# Mutations at the interface between a nanobody and a DUF7684 protein

The starting design is a nanobody modelled against a DUF7684 domain-containing protein from Pseudomonadota, with CDR2 facing an acidic helix and CDR3 lying along a strand and nearby loops.

Target sequence: MRYAHICLLNVFMKIEYLNIKPNAENLSVLSSEPFRAIVVVEEPVSPEWRHNLSRSLVKAGCLYMMAWGIEASSWDDSVDHANLEAFSYGDIPKEKCVMTTWHDNEPLEAVFTYSKRLAHHPVLDLEKTVIVHIASTSKESDYLSMYIDI

Starting design: QVQLVESGGSLVQPGGSLRLSCAASGRISSSNPMGWFRQAPGKEREFVAAIKGSGRLTNYADSAKGRFTLSRDNTKNTVYLQMNSLKPDDTAVYYCAASDGHSVLQYEEFYDYWGQGTQVTVSS

Modelled complex:
């Protein structure tokens, strides 16, 4: 009985972590299902690199992107632009529309709370969340523990 | 706390032009998308166009491309829809919409605030 509820909670709390070095070459983001992305930007990147990663996120099936950190509003714009661009600025199918937000003047923990409790897509249930951490140093254990414990 | 006020709807002849305005009040800022939807009698409300920020991103429905131009006055928090080469099929109530999110999206489910509408009639 409790196993079925635990499995459902684990599906809604499915969390992954991806560290990407600033301006790294050969970006590849892959996912077998639609997902939320929490883009945590700890270091500056070139605009062209930001646009390329934004395209990769959309192509991989990101449907909700929350940006926090350096130039968070520019990351929001870049993902929104990438979604439009993927459909040649024509009609985007409703189930392919990417929701975006950016968050400043609040701790990263608040963005994680937003992701777990409030970041739902109007058309699809998103069961997977990816922390996309743009930094020279990995924080995988810290960030995964923070997200799980909220 | 957010209000959207449309104006500029009128009766025009085919081939004519109109400019619709929508002024936003409350917490809607230039970073929040604003746009236009329309609903013809007996039809579902459909997307026309949306704009974000200083105009960096715009999105037009296929039916609006080439004939309609959306612009935004950053100082007045007001969007304008310039409609040219109007056709009878453009007859509808035009609704202004805005979102708490930051994406320019083309479905009404993604917009949180709505105006009361302004009637555009293109008589044959």
């Amino acid at each position: 009985m409790r196993y079925a509820h635990i499995c459902l909670l684990n599906v809604f709390m499915k969390i992954e972590y991806l560290n990407i070095k600033p301006n790294a070459e050969n970006l590849s983001v892959l996912s077998s299902e639609p997902f939320r992305a929490i883009v945590v930007v700890e270091e500056p990147v070139s605009p062209e690199w930001r646009h390329n990663l934004s395209r990769s996120l959309v192509k991989a099936g990101c449907l909700y992107m929350m940006a926090w950190g350096i130039e968070a509003s520019s990351w929001d714009d870049s993902v929104d632009h990438a979604n439009l661009e993927a459909f040649s600025y024509g009609d985007i199918p409703k189930e392919k529309c990417v929701m975006t937000t950016w968050h400043d003047n609040e701790p990263l923990e608040a963005v994680f709370t937003y992701s777990k409790r409030l970041a739902h897509h109007p058309v699809l249930d998103l069961e997977k969340t990816v922390i996309v951490h743009i930094a020279s140093t990995s924080k995988e254990s810290d960030y995964l523990s923070m997200y799980i414990d909220i | 706390q957010v209000q959207l006020v449309e104006s500029g709807g009128s009766l025009v002849q085919p081939g004519g032009s109109l400019r619709l305005s929508c002024a936003a009040s409350g917490r809607i800022s230039s970073s929040n998308p604003m746009g236009w939807f329309r609903q013809a009698p007996g039809k579902e409300r459909e997307f026309v166009a949306a704009i974000k920020g200083s105009g960096r991103l715009t999105n037009y429905a296929d039916s609006a491309k080439g004939r309609f131009t959306l612009s935004r006055d950053n100082t007045k928090n007001t969007v304008y829809l310039q409609m040219n080469s109007l056709k009878p099929d453009d007859t509808a109530v035009y609704y202004c919409a805005a979102s708490d999110g930051h994406s320019v999206l083309q479905y009404e489910e993604f917009y949180d605030y709505w105006g009361q509408g302004t009637q555009v009639t293109v008589s044959s």

Numbering is sequential along each chain and follows no antibody scheme. Binder K52 forms salt bridges with target D76, D77 and D80, binder H102 pairs its backbone with target T100, and binder F110 rests against target C97, M99, H121 and P122. Every structure and verdict on binding here comes from prediction, not measurement.

Each mutant is made from, and compared with, the current lead, initially the starting design. Mutated positions always belong to the binder.

## P to G at position 33 and S to N at position 103

P33 has no stable target contact, while S103 hydrogen-bonds to target V98 and T100. The pair is predicted to be tolerated, without benefit, and is not kept. G33 also makes no contact, and N103 only grazes target M99, so the serine's bonds appear dispensable here.

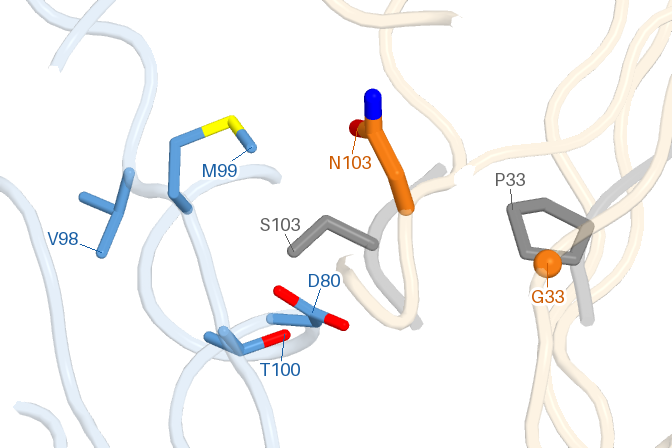
S to N at position 103 and P to G at position 33, with old side chains gray, new ones orange and target D80, V98, M99 and T100 blue. Dashes in these pictures mark polar contacts in a single prediction; the text goes by what most predictions agree on, which may be fewer bonds.

## L to K at position 57 and S to G at position 103

L57 lies against target D80 and H81, and S103 bonds to target V98 and T100. This mutant underperforms in silico. The pose shifts, K57 finds no steady partner, and G103 loses the hydrogen bonds. Positive charge near the acidic helix apparently does not guarantee a salt bridge.

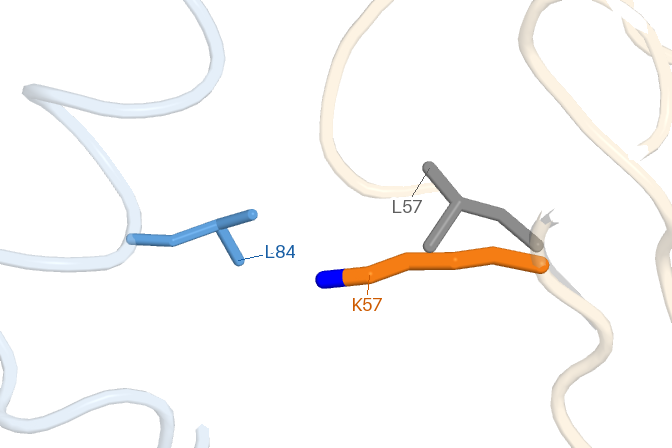
L to K at position 57 near target L84, with the old binder overlaid on the new pose.

## L to R at position 57 and L to F at position 105

L57 contacts target D80 and H81, and L105 contacts target C97. The modelled interface improves, and this mutant becomes the current lead. In a shifted pose, R57 forms a salt bridge with target D80, and F105 covers target C97 and V98. Binder K52 trades its bridges to target D77 and D80 for hydrogen bonds to target T100. The new charge pair, the broader ring or both may be responsible.

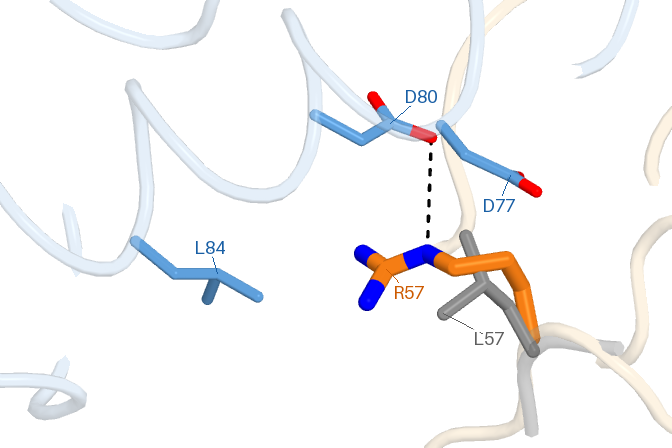
L to R at position 57 near target D77, D80 and L84, with the old binder overlaid on the new pose.

## S to H at position 30 and F to A at position 110

S30 brushes target W102, whereas F110 nestles among target K94, C97, M99, H121 and P122. The pair is predicted to be severely damaging. No reliable pose emerges, so new contacts cannot be described. Removal of the well-packed ring is the likelier cause, though it is not tested alone.

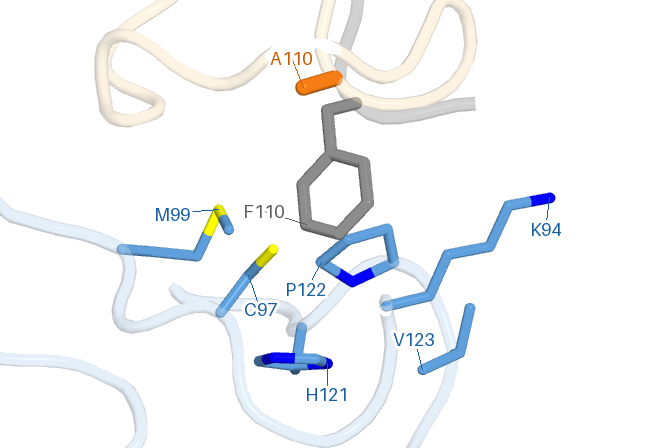
F to A at position 110, with target K94, C97, M99, H121 and P122.

## D to G at position 100 and F to L at position 105

The backbone of D100 hydrogen-bonds to target Y114, and F105 covers target C97 and V98. The mutant is expected to be a weaker binder. The pose moves, G100 loses contact, and L105 reaches only target C97. This suggests that the ring is useful, although glycine may also loosen CDR3.

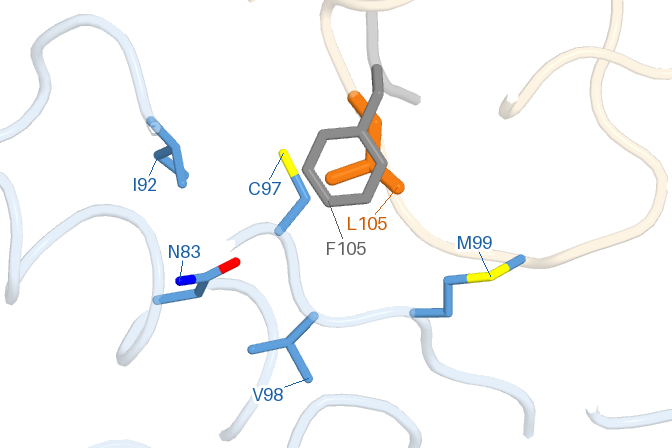
F to L at position 105, with target I92, C97, V98 and M99.

## R to N at position 56 and S to D at position 103

R56 forms a salt bridge with target D77, and S103 now hydrogen-bonds to target D80. The modelled interface deteriorates sharply. N56 has no steady partner, and D103 presses against target D80. Losing an attraction while placing two carboxylates together probably explains the result.

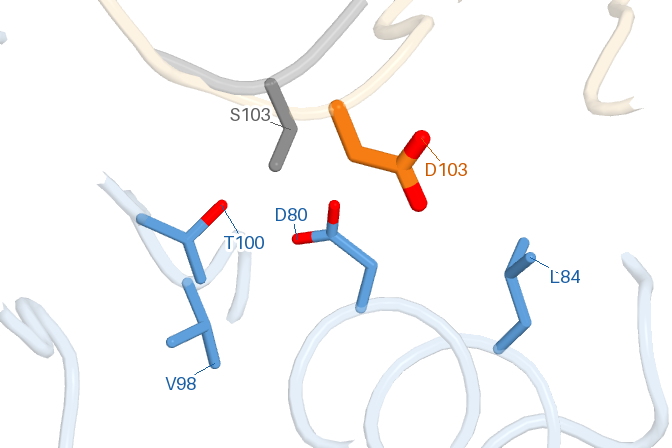
S to D at position 103, with target D80, L84, V98 and T100.

## R to H at position 57 and E to L at position 109

R57 and E109 form salt bridges with target D80 and K94, respectively. These mutations are predicted to destabilize the complex greatly. H57 scarcely reaches the helix, and L109 lies against target P122. That nonpolar contact seems a poor exchange for the lost charge pairs.

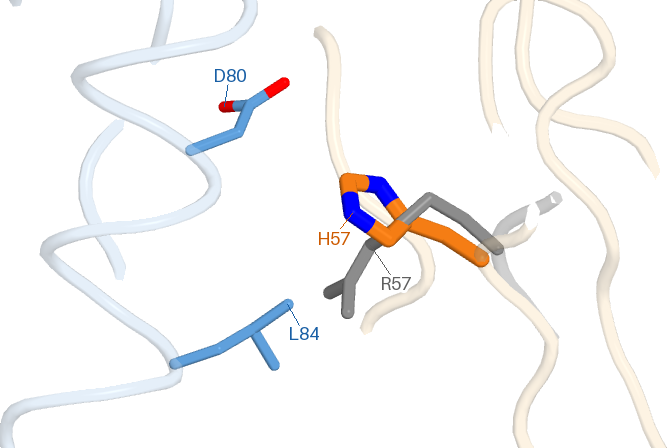
R to H at position 57 near target D80 and L84, with the old binder overlaid on the new pose.

## R to W at position 56 and R to M at position 57

The two arginines pair with target D77 and D80. In silico, the mutant underperforms the current lead. W56 skims target D77, and M57 rests on target D80 without complementing its charge. Binder K52 picks up both salt bridges, but apparently cannot make up for the arginines.

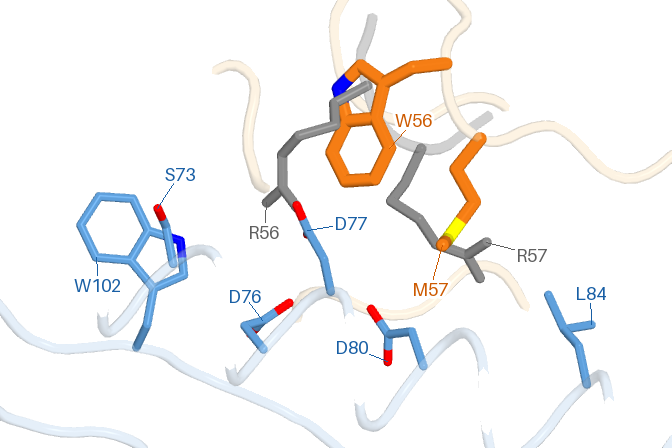
R to W at position 56 and R to M at position 57, with target D76, D77, D80 and L84.

## R to N at position 57 and S to N at position 103

Both residues engage target D80, R57 by a salt bridge and S103 by a hydrogen bond. The combination is predicted to be damaging. N57 loses contact, while N103 hydrogen-bonds to target D80, V98 and T100. The missing arginine probably outweighs this new network.

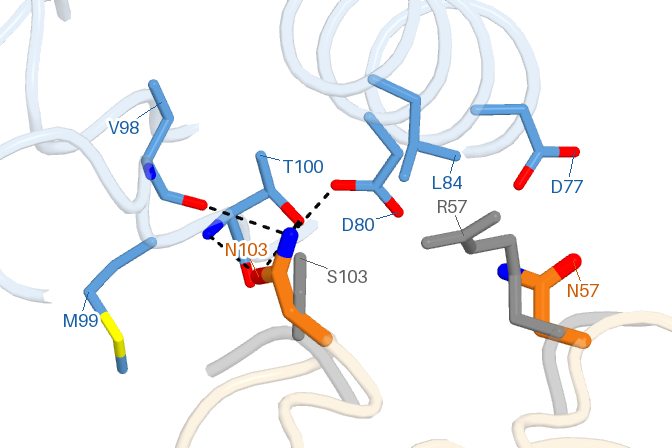
R to N at position 57 and S to N at position 103, with target D80, L84, V98 and T100.

## K to E at position 52 and R to G at position 56

K52 bridges to target D76 and contacts target T100 and W102, while R56 bridges to target D77. A weaker binder is expected. E52 sits near the like-charged target D80, G56 has no partner, and binder R57 loses its salt bridge as the pose shifts. Poorer charge complementarity with the helix is the likely cause.

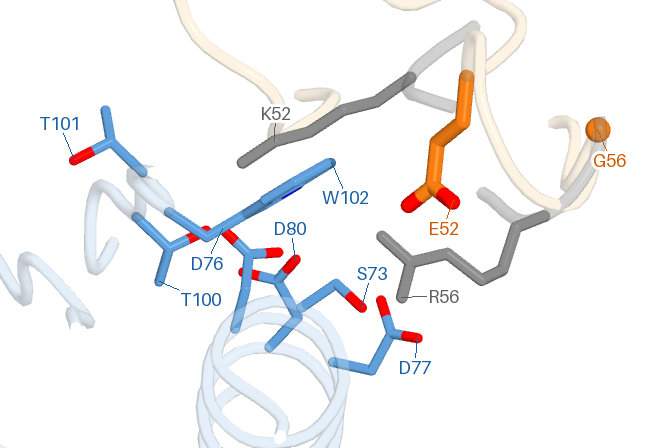
K to E at position 52 and R to G at position 56, with target D76, D77, D80 and T100.

## S to N at position 54 and G to A at position 101

S54 has no stable contact, and G101 lightly touches target T100, T101 and Y114. This mutant outperforms the current lead by a wide margin in silico and replaces it. A101 packs against target M99, N54 grazes target W102, and binder K52 regains its bridges to target D77 and D80. Binder R56 also bonds to the backbone of target S73. The added methyl may fill a small gap and stiffen CDR3, but the two mutations' effects cannot be separated.

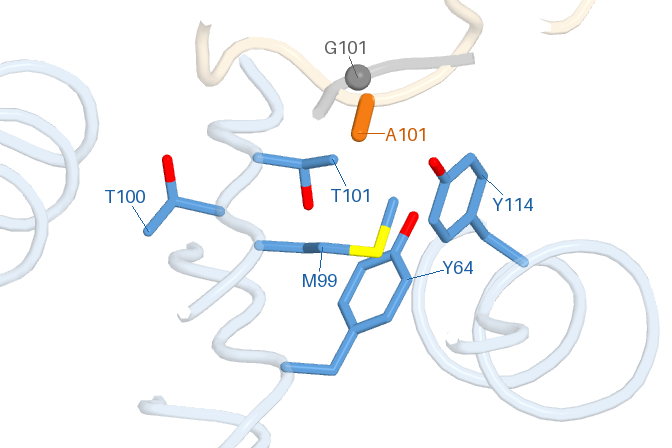
G to A at position 101, with target Y64, M99, T100, T101 and Y114.

## D to L at position 100 and Q to R at position 106

D100 brushes target T101, Y114 and L118, and Q106 brushes target D91. The modelled interface is about as good as before, so the current lead stands. L100 packs against target Y114 and L118, and R106 forms a salt bridge with target D91. These contacts do not explain the lack of gain.

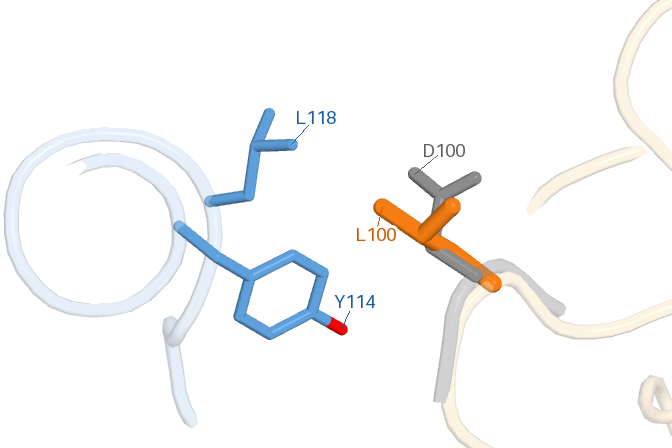
D to L at position 100, with target Y114 and L118.

## R to I at position 57 and F to L at position 110

R57 bridges to target D80 and leans on target L84, while F110 spans target K94, C97, M99, H121 and P122. The mutant is expected to be a much weaker binder. In a shifted pose, I57 lies on the helix without a salt bridge, and L110 retains only target P122. Aliphatic side chains seem unable to stand in for the charge, the ring or both.

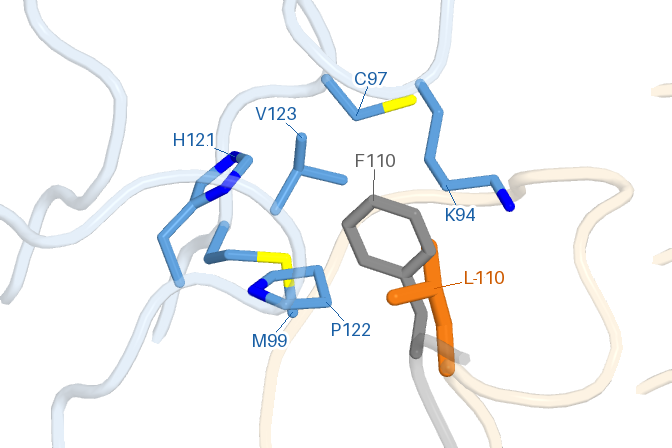
F to L at position 110, with target K94, C97, M99, H121 and P122.

## S to E at position 31 and D to S at position 100

S31 rests on target W102, and D100 makes only glancing contacts. The pair is predicted to be tolerated, but offers no gain and is dropped. E31 still meets target W102, and S100 has no steady partner, suggesting that neither original side chain is essential.

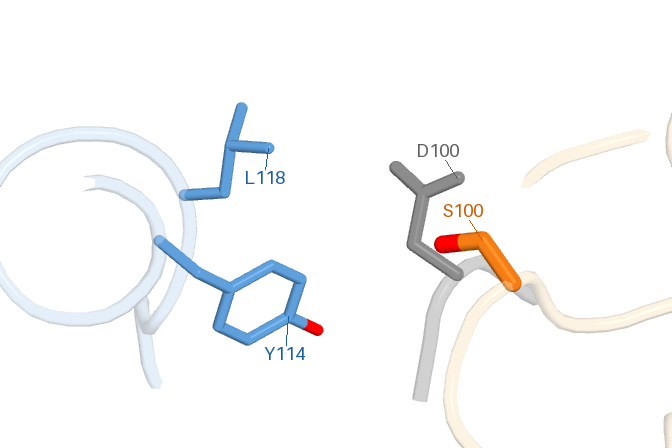
D to S at position 100, with target Y114 and L118.

## R to K at position 57 and Y to H at position 107

R57 bridges to target D80, while Y107 bonds to the backbone of target I92 and lies against target K94 and C97. The modelled interface deteriorates markedly. K57 keeps the charge but loses the bridge, and H107 keeps the hydrogen bond but leaves target C97. Both replacements may simply lack the reach.

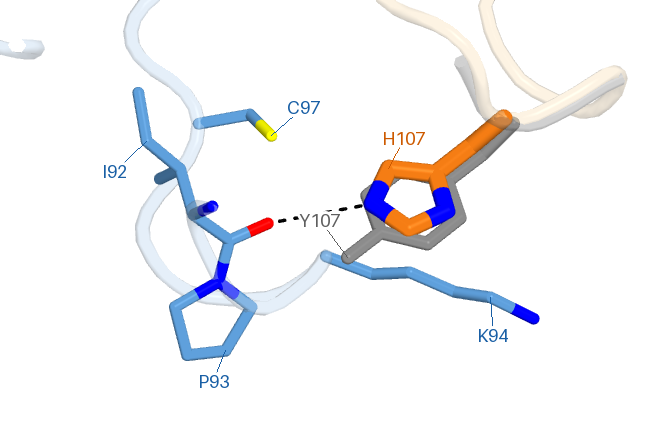
Y to H at position 107, with target I92, P93, K94 and C97.

## H to R at position 102 and S to G at position 103

H102 runs along target T100, T101 and W102, and S103 contacts target M99 and T100. Strong destabilization of the complex is predicted. R102 preserves the backbone pairing but loses the hydrogen bond to target W102, and G103 hardly touches the target. A looser grip on the strand is a plausible reason.

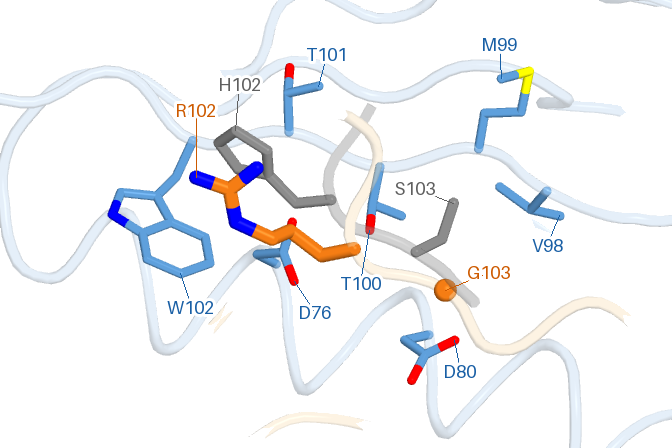
H to R at position 102 and S to G at position 103, with target D76, D80, T100 and W102.

## P to G at position 33 and S to N at position 103, in a different background

P33 still lacks a stable contact, while S103 touches target M99 and bonds to the backbone of target T100. Here the pair is predicted to be advantageous, and the mutant becomes the current lead. G33 makes no contact, but N103 hydrogen-bonds to target D80, V98 and T100, linking helix and strand. Since the same pair is neutral in the starting design, the intervening mutations may position the amide better.

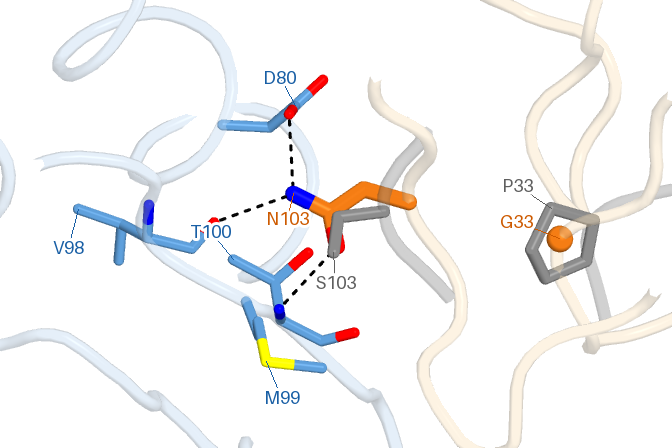
S to N at position 103 and P to G at position 33, with target D80, V98, M99 and T100.

## D to L at position 100 and N to S at position 103

The backbone of D100 bonds to target Y114, and N103 links target D80, V98 and T100. The mutant performs comparably in silico and is not retained. L100 keeps the backbone bond and adds packing on target L118, while S103 bonds only to target T100. The packing may offset the lost bonds, or asparagine may matter less than its contacts imply.

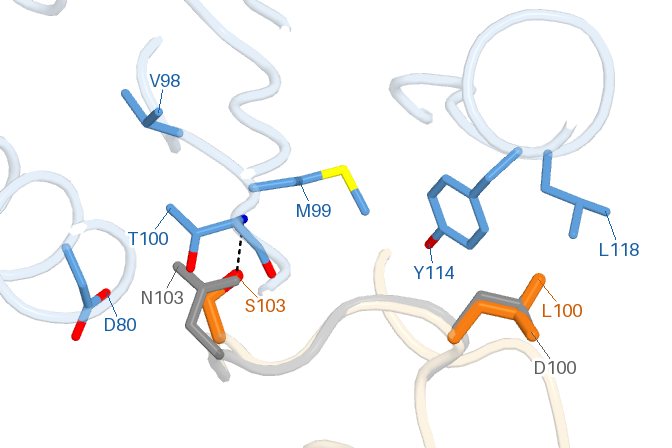
D to L at position 100 and N to S at position 103, with target D80, T100, Y114 and L118.

## The resulting design and what the target favors

The best design overall is: QVQLVESGGSLVQPGGSLRLSCAASGRISSSNGMGWFRQAPGKEREFVAAIKGNGRRTNYADSAKGRFTLSRDNTKNTVYLQMNSLKPDDTAVYYCAASDAHNVFQYEEFYDYWGQGTQVTVSS

It carries G33, N54, R57, A101, N103 and F105, has a confidently modelled interface, and is expected to be a far stronger binder than the starting design.

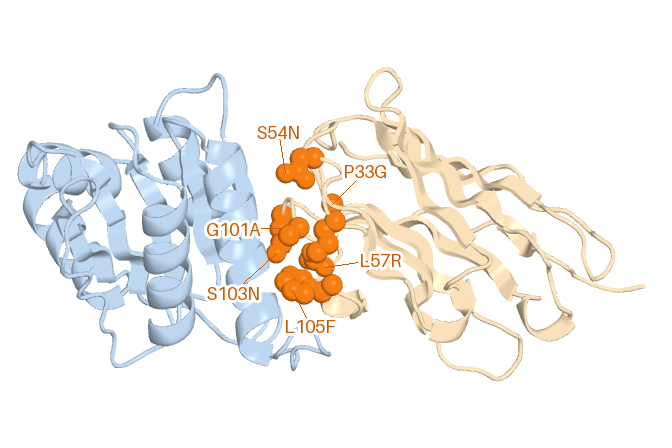
The whole final complex, with the target pale blue, the binder pale orange and side chains that differ from the start as orange spheres.

Because the mutations come in pairs, preferences at single positions are inferences. Opposite target D76, D77 and D80, the predictions favor a basic CDR2 with K52, R56 and R57. Every mutant that replaces R57 fares worse, even with lysine.

Along the target strand, they favor binder A101 (introduced with N54), H102 and a neutral hydrogen-bonding residue, asparagine or serine, at position 103. Around target C97, they favor large aromatic side chains at binder F105, Y107 and F110, with binder E109 paired to target K94. Binder positions 31, 100 and 106 appear more permissive.

The predictions disfavor acidic residues at binder positions 52 and 103, glycine at 103, loss of the CDR2 arginines, and smaller side chains in place of the CDR3 aromatics.